# Shaping a nanobody against a DUF3293 protein

The target, a DUF3293 domain-containing protein from Aeromicrobium wangtongii: MSEDLLREYERTRYVVLDDLGIARADVGIGEVSDAIDAILADYGAASGVFITGWNPRSVLLDQDSNDDANARLEVDLDQAGSVILPHIGVGYESEWEPEHGFFALDLAEAEAVELATAYGQNAIVIVERGRPARLVLTPVMNP

The starting nanobody: EVQLVESGGGVVQPGGSLRLSCVASRIILGLFFMAWYRQTPGNQRDWLATIFSGGRTEYADSVKGRFTVSRDNAKNTVYLQMNSLRPEDTALYYCRDLILNYWGQGTLVTVSS

Predicted structure:
Amino acid sequence: MSEDLLREYERTRYVVLDDLGIARADVGIGEVSDAIDAILADYGAASGVFITGWNPRSVLLDQDSNDDANARLEVDLDQAGSVILPHIGVGYESEWEPEHGFFALDLAEAEAVELATAYGQNAIVIVERGRPARLVLTPVMNP
Amino acid sequence: EVQLVESGGGVVQPGGSLRLSCVASRIILGLFFMAWYRQTPGNQRDWLATIFSGGRTEYADSVKGRFTVSRDNAKNTVYLQMNSLRPEDTALYYCRDLILNYWGQGTLVTVSS
């Protein structure tokens, strides 16, 4: 992974939204978020995964293409049995549009990587209760 | 219509202070995730400061220690307190709702003797 791309991930906020689109909690890579941990505890979940279908390979696509990808991803996550919450990834050092996605509860890491790979995503972010959020690269980065 | 309106810009001497305000419409209730940027002619907007959902803040190295972002949720307002201003802080200052990706119109800050 290039140094620039890693820096972009490290300077992204991973935000969980409520049903009204208001931020409930956020976390950055390497951080422990008490608010994210509280959300996991409320659902009885041990972990959650920030995952999106937007902008595969970090290439900007139009909103309709991105929304279509997320609609498919939502079905896939539901079929995997995960409770999903609305998510937005925000890179505030740049003017990039916020990326919409999902915070999928108790989705196994291997399954999350497979799904992200199918959607051309370079990485996902995994949160385990009480532990720092971690960036997990997919084979899209290292084919 | 969703709107962000910046105010408080003006002309100030080096070493001076200004406080910028960003007032959001009720539709932009994502005040938990607001940021300030600035722009000089011919350049991209530079990120300055962000205030997050829990009230935590982050700052660009260029302004850390001199600028403070804060908010008053009752007034739907985010503030940027700018101290120890320098001529290189001269710019058009924007607020941005990071969730909805809305920008204000900008307010001009000029630092000159």

The site spans strands and loops of the target. The strands present nonpolar Val15, Ile88 and Val90 alongside charged Arg13 and Asp26, while the loop from Tyr92 to Pro98 offers an aromatic ring, backbone groups and several glutamates.

Every structure and binding effect here is computed, not measured. Each design alters the incumbent, the best binder so far. Target residues are identified as such; all others belong to the binder.

## Design 1: I99V

Q: Ile99 in CDR3 rests against target Leu17 and Ile88. Is I99V tolerated without loss of predicted affinity?

A: Yes, predicted affinity is about unchanged, and the incumbent stays. Valine, one carbon shorter, keeps target Ile88 but loses target Leu17, suggesting that the latter contact matters little.

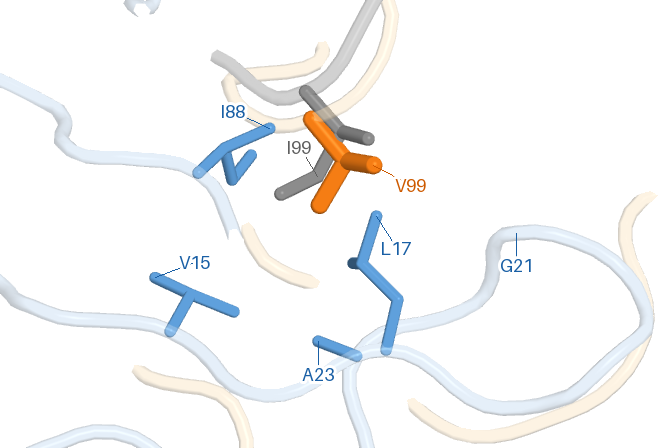
I99V near target Val15, Leu17 and Ile88, with the old side chain gray, the new one orange and target residues blue. Here and below, any dashes link polar atoms that lie close in one sampled model; the discussion ignores those that don't recur across predictions.

## Design 2: T50L+R56H

Q: In CDR2, Thr50 grazes target Tyr92, while Arg56 forms a salt bridge with target Glu31 near the like-charged target Arg13. Is T50L+R56H predicted to bind more tightly than the incumbent?

A: No, modelled binding is essentially unchanged, so neither change is kept. Leu50 settles against target Tyr92 as Phe52 leaves it, and His56 makes no lasting contact. The trades may cancel: one ring contact replaces another, and a repulsion disappears along with an attraction.

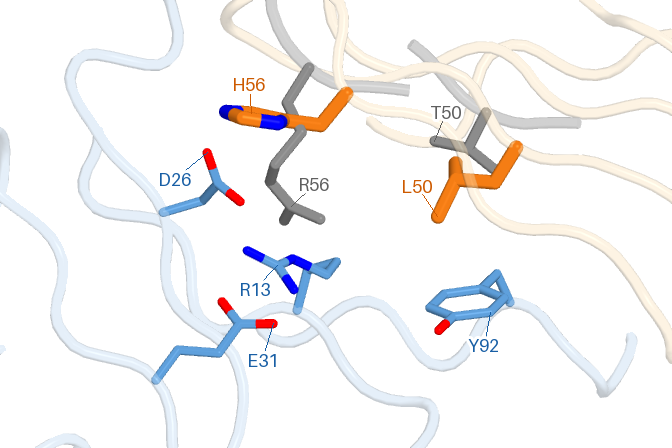
T50L+R56H with target Arg13, Asp26, Glu31 and Tyr92.

## Design 3: F52L

Q: Phe52 in CDR2 lies against target Arg13 and Tyr92. Does F52L make the modelled association less stable?

A: No, it is predicted to become more stable, and F52L joins the incumbent. Leu52 keeps target Arg13 and gives up target Tyr92. The contacts alone do not explain the gain, though leucine may fit beside the arginine more easily than a rigid ring.

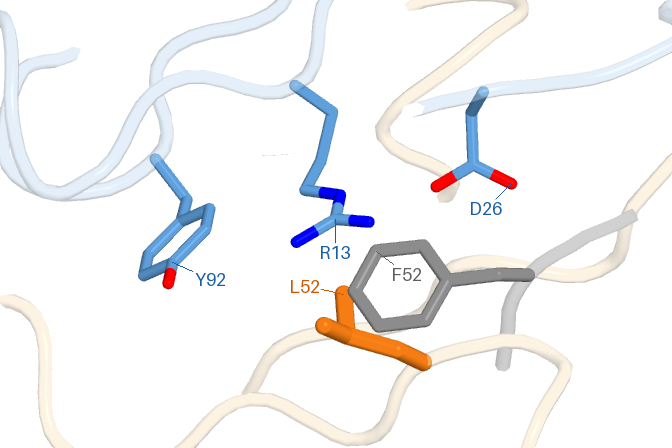
F52L with target Arg13, Asp26 and Tyr92.

## Design 4: F33V

Q: Phe33 in CDR1 covers target Arg13, Val15 and Asp26. Where does F33V stand relative to the incumbent?

A: About level in predicted binding, so Phe33 stays. Val33 only skims target Arg13 and Asp26. Phe32 now reaches target Asp26, perhaps compensating, although Leu29 loses target Ile22 and Arg96 stops leaning on target Glu95. The ring at position 33 appears dispensable.

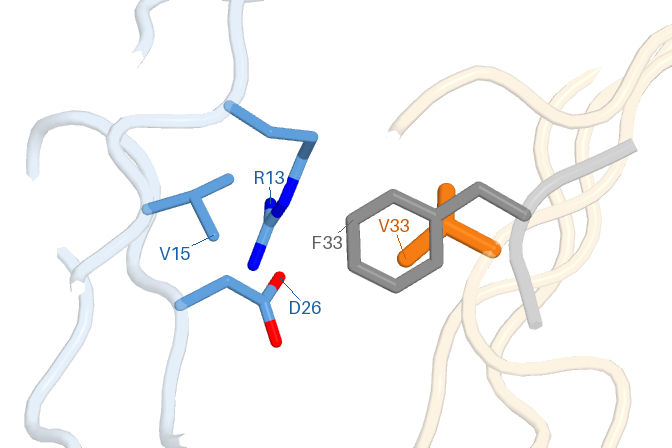
F33V with target Arg13, Val15 and Asp26.

## Design 5: G30D+F32Y

Q: In CDR1, Gly30 brushes target Ile22, and Phe32 has no consistent partner. What is the net effect of G30D+F32Y?

A: A net gain in predicted binding, and both changes carry forward. Neither new residue holds the target steadily. Elsewhere, Glu58 gains a salt bridge with target Arg11, and Ile99 leaves target Ile88. An indirect effect on loop shape is possible, but neither change can be credited alone.

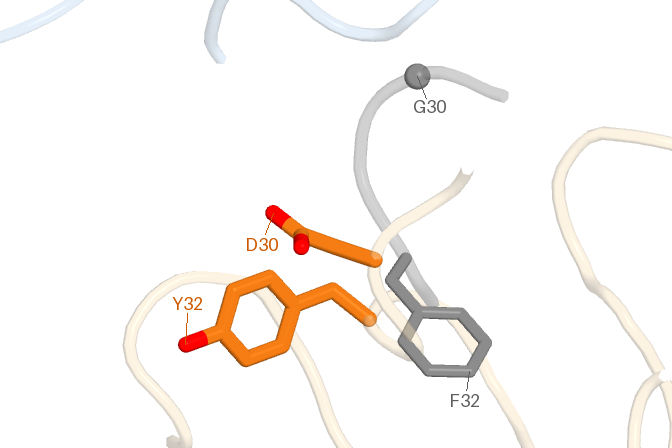
G30D+F32Y, with the old binder laid onto the new pose and no target residue near enough to draw.

## Design 6: R56N+N101M

Q: Arg56 pairs with target Glu31 near target Arg13, and Asn101 in CDR3 touches target Pro98. Briefly, how does R56N+N101M alter binding?

A: It erodes predicted binding and is dropped. Asn56 has no stable contact, while Met101 lies along target Glu97 and Pro98. Tyr32 gains target Ala23 and Asp26, but Arg45 loses its packing and backbone hydrogen bond with target Glu95, and Glu58 its bridge to target Arg11. The lost polar contacts may outweigh the gains.

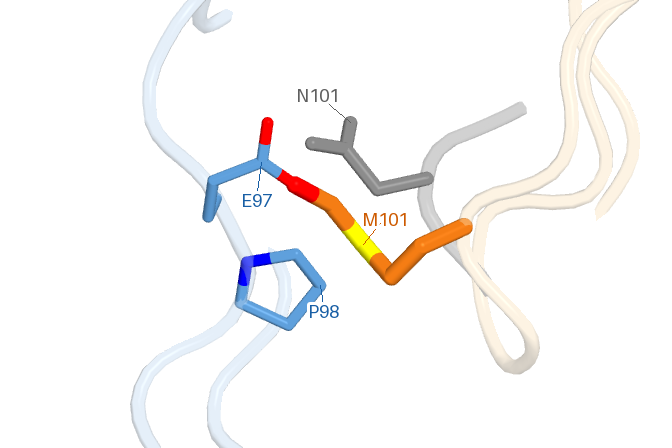
N101M with target Glu97 and Pro98.

## Design 7: L29F+F33L

Q: In CDR1, Leu29 just reaches target Ile22, and Phe33 sits on target Arg13, Val15 and Asp26. Is L29F+F33L tolerated without loss of predicted affinity?

A: Yes, predicted affinity even improves greatly, making this the incumbent. Phe29 finds no steady partner, and Leu33 keeps only target Arg13. Tyr32, however, now lies against target Ala23 and Ala25 and hydrogen-bonds to the backbone of target Asp26.

A smaller neighbour may let the tyrosine settle. Valine at 33 brings no gain when residue 32 is phenylalanine, so shrinking alone seems insufficient, and L29F may also contribute.

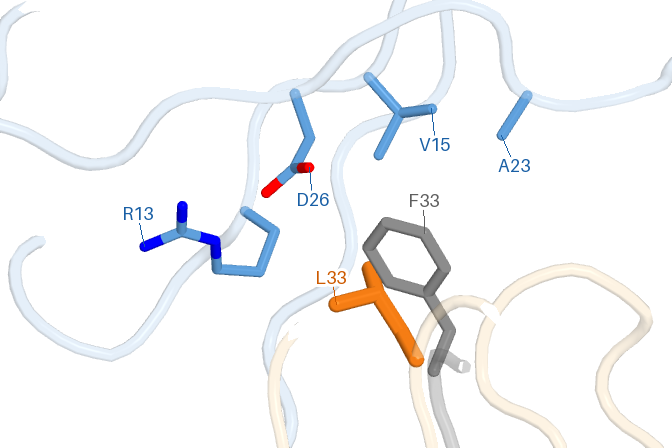
F33L with target Arg13, Val15, Ala23 and Asp26.

## Design 8: N101R

Q: Asn101 now rests on target Glu97 and Pro98. Is N101R predicted to bind more tightly than the incumbent?

A: No, computed binding is far weaker, and Asn101 stays. Arg101 keeps target Pro98 and forms a salt bridge with target Glu97. However, Arg45 loses its bridge to target Glu95, and Arg96 its hydrogen bonds to the backbone of target Ser94 and Trp96. Positive charge suits an acidic loop in principle, but this long side chain seems to disturb the existing network.

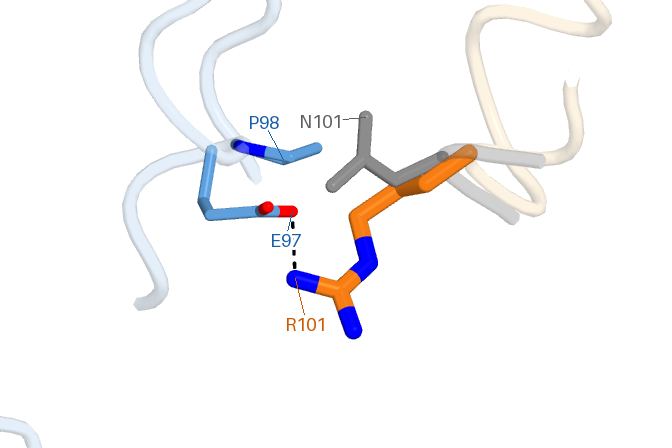
N101R with target Glu97 and Pro98.

## Design 9: S53K+Y59Q

Q: In CDR2, Ser53 hydrogen-bonds to target Asp26, and Tyr59 lightly touches target Arg11. Does S53K+Y59Q make the modelled association less stable?

A: Yes, predicted stability falls, so the incumbent stands. Lys53 makes no lasting contact despite its complementary charge, Gln59 still only skims target Arg11, and Leu33 gains target Val90. Losing serine's short-range hydrogen bond is a plausible cost, though the changes are not separated.

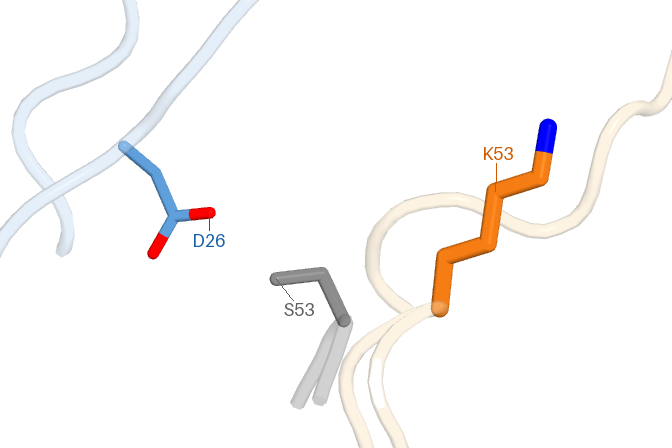
S53K with target Asp26.

## Design 10: S53G+L98V

Q: Ser53 bonds to target Asp26, while Leu98 in CDR3 nestles against target Val90 and Tyr92. Where does S53G+L98V stand against the incumbent?

A: Behind it in predicted binding, and the pair is discarded. Glycine lacks the hydroxyl for that bond, while Val98 keeps leucine's partners. Among other shifts, Arg96 gains a hydrogen bond to the backbone of target Gly91, and Arg45 loses its backbone bond to target Glu95. Either the missing hydroxyl or resettling around the shorter valine could be responsible.

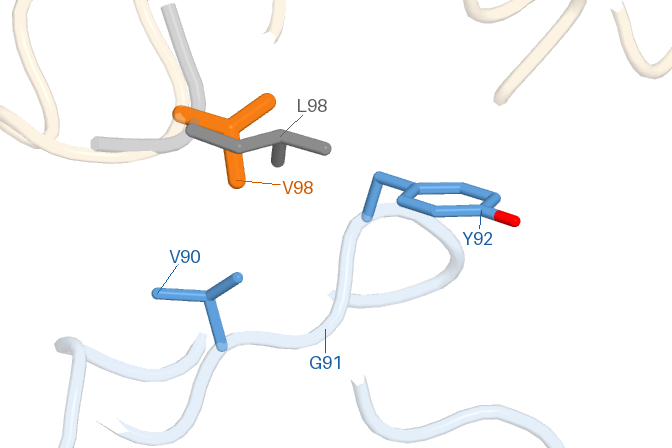
L98V with target Val90, Gly91 and Tyr92.

## Design 11: D30G+E58Y

Q: Asp30 grazes target Ile22, and Glu58 in CDR2 hydrogen-bonds to target Tyr92 near the like-charged target Glu31. What is the net effect of D30G+E58Y?

A: A net loss in computed binding, so neither is kept. Gly30 has no steady contact, Tyr58 meets target Tyr92 without the hydrogen bond, and Phe29 reaches target Ile22. Ser53 also loses its bond to target Asp26. Relieving the repulsion may not repay the lost bonds or a more flexible CDR1.

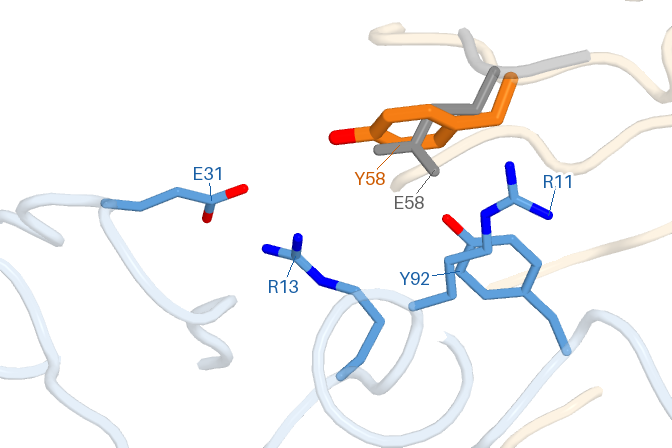
E58Y with target Arg11, Arg13, Glu31 and Tyr92.

## Design 12: Y32S

Q: Tyr32 lies across target Ala23, Ala25 and Asp26, hydrogen-bonding to that aspartate's backbone and side chain. How does Y32S affect binding?

A: It weakens predicted binding, and Tyr32 remains. Ser32 holds nothing steadily, and Ser53 loses its bond to target Asp26. A hydroxyl alone is apparently not enough: the ring supplies both reach and packing surface.

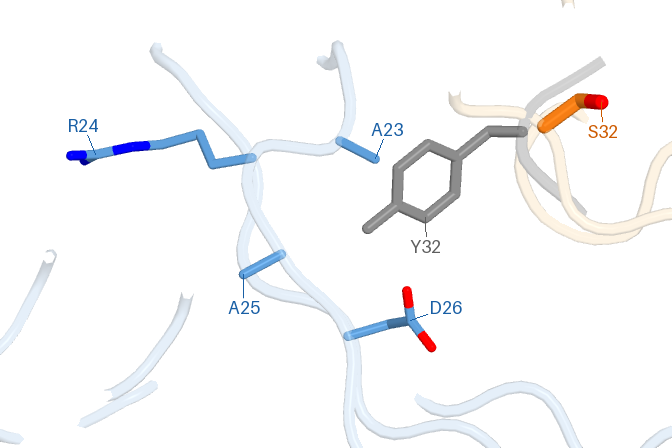
Y32S with target Ala23, Arg24, Ala25 and Asp26.

## Design 13: R56N

Q: Arg56 still bridges to target Glu31 beside target Arg13. Is R56N alone tolerated without loss of predicted affinity?

A: Yes, predicted affinity is about the same, and the incumbent stays. Asn56 gives up both the attraction and the repulsion, which may roughly balance. This points toward N101M as the cost in design 6, although the incumbent differs.

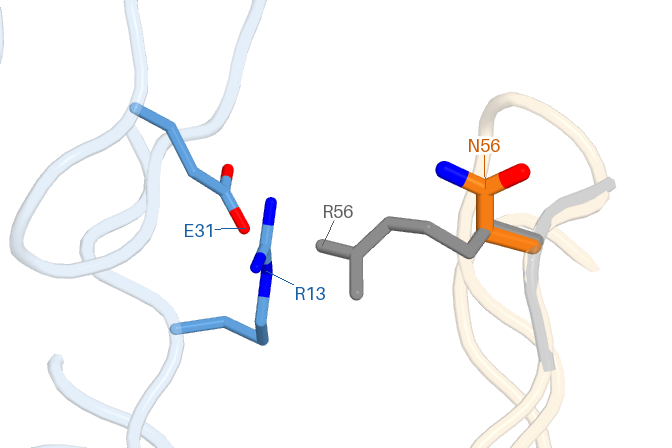
R56N with target Arg13 and Glu31.

## Design 14: Y59W

Q: Tyr59 makes only glancing contact with target Arg11. Is Y59W expected to bind more tightly than the incumbent?

A: No, predicted binding is essentially unchanged, so Tyr59 stays. Trp59 hydrogen-bonds to target Arg11 through its own backbone. The larger ring gains no packing, which may explain why it adds nothing.

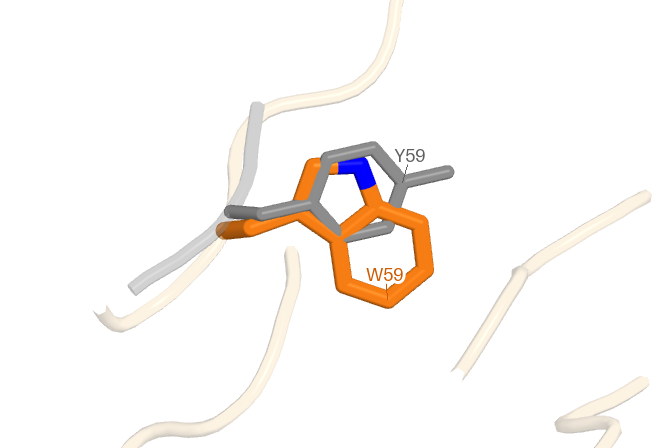
Y59W, with no target residue close enough to draw.

## Design 15: L52W+I99H

Q: Leu52 leans on target Arg13, and Ile99 sits among target Val15, Ala23 and Ile88. Does L52W+I99H make the modelled association less stable?

A: Yes, it is predicted to be far less stable, and both changes are dropped. Trp52 keeps target Arg13 and adds a hydrogen bond to target Asp26. His99 touches target Leu17, Ile22, Ala23 and Ile88 and bonds to the backbone of target Gly21.

Tyr37 and Trp103 gain target Ser94, but Arg45 loses its salt bridge, hydrogen bond and packing with target Glu95. Added bulk may shift the binder off that anchor, and polar histidine may suit the nonpolar patch poorly; neither change is isolated.

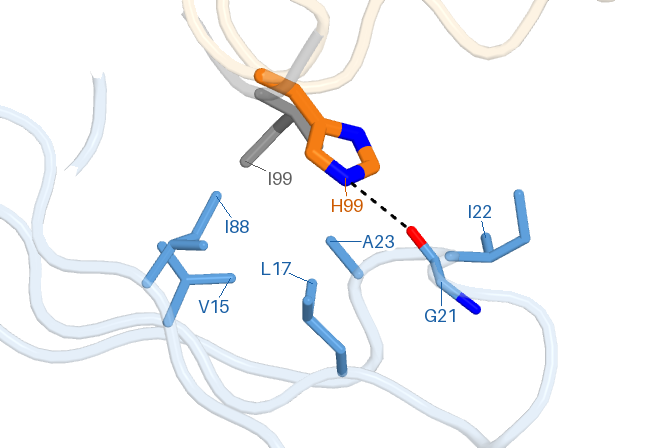
I99H with target Val15, Leu17, Gly21, Ile22, Ala23 and Ile88.

## What this target wants

The best binder is design 7, carrying L29F+G30D+F32Y+F33L+F52L and predicted to bind far better than the start.

Its sequence: EVQLVESGGGVVQPGGSLRLSCVASRIIFDLYLMAWYRQTPGNQRDWLATILSGGRTEYADSVKGRFTVSRDNAKNTVYLQMNSLRPEDTALYYCRDLILNYWGQGTLVTVSS

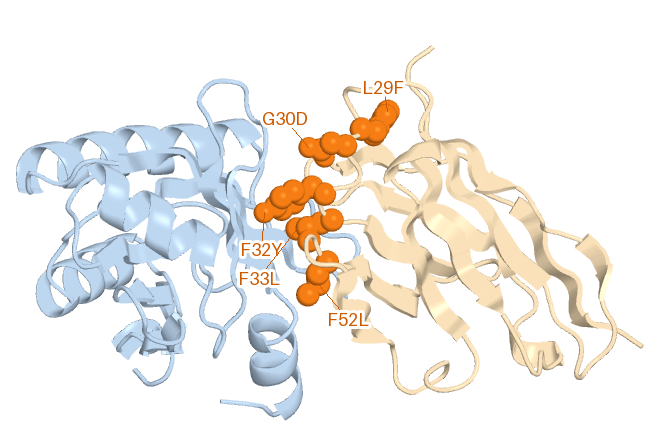
The final complex, with the target pale blue, the binder pale orange and side chains that differ from the start as orange spheres.

Along the target's strands, the predictions favor tyrosine at 32 and a small hydrogen-bonding serine at 53, both engaging target Asp26. They favor medium-sized leucines at 33 and 52 against target Arg13, and retain aliphatic Leu98 and Ile99 on the nonpolar surface. Phe29 and Asp30 arrive with favorable pairs, but their own roles are unresolved.

Along the target's acidic loop, the predictions favor preserving the polar network: Arg45 to target Glu95, Tyr37 and Arg96 to the target backbone, and Glu58 to target Tyr92, with Trp47 and Trp103 packed alongside and a compact asparagine at 101. Positions 56 and 59 appear more forgiving. The predictions disfavor long side chains at 101 and bulky rings at 52 and 99 together, where new local contacts come with a loss of contacts to that loop.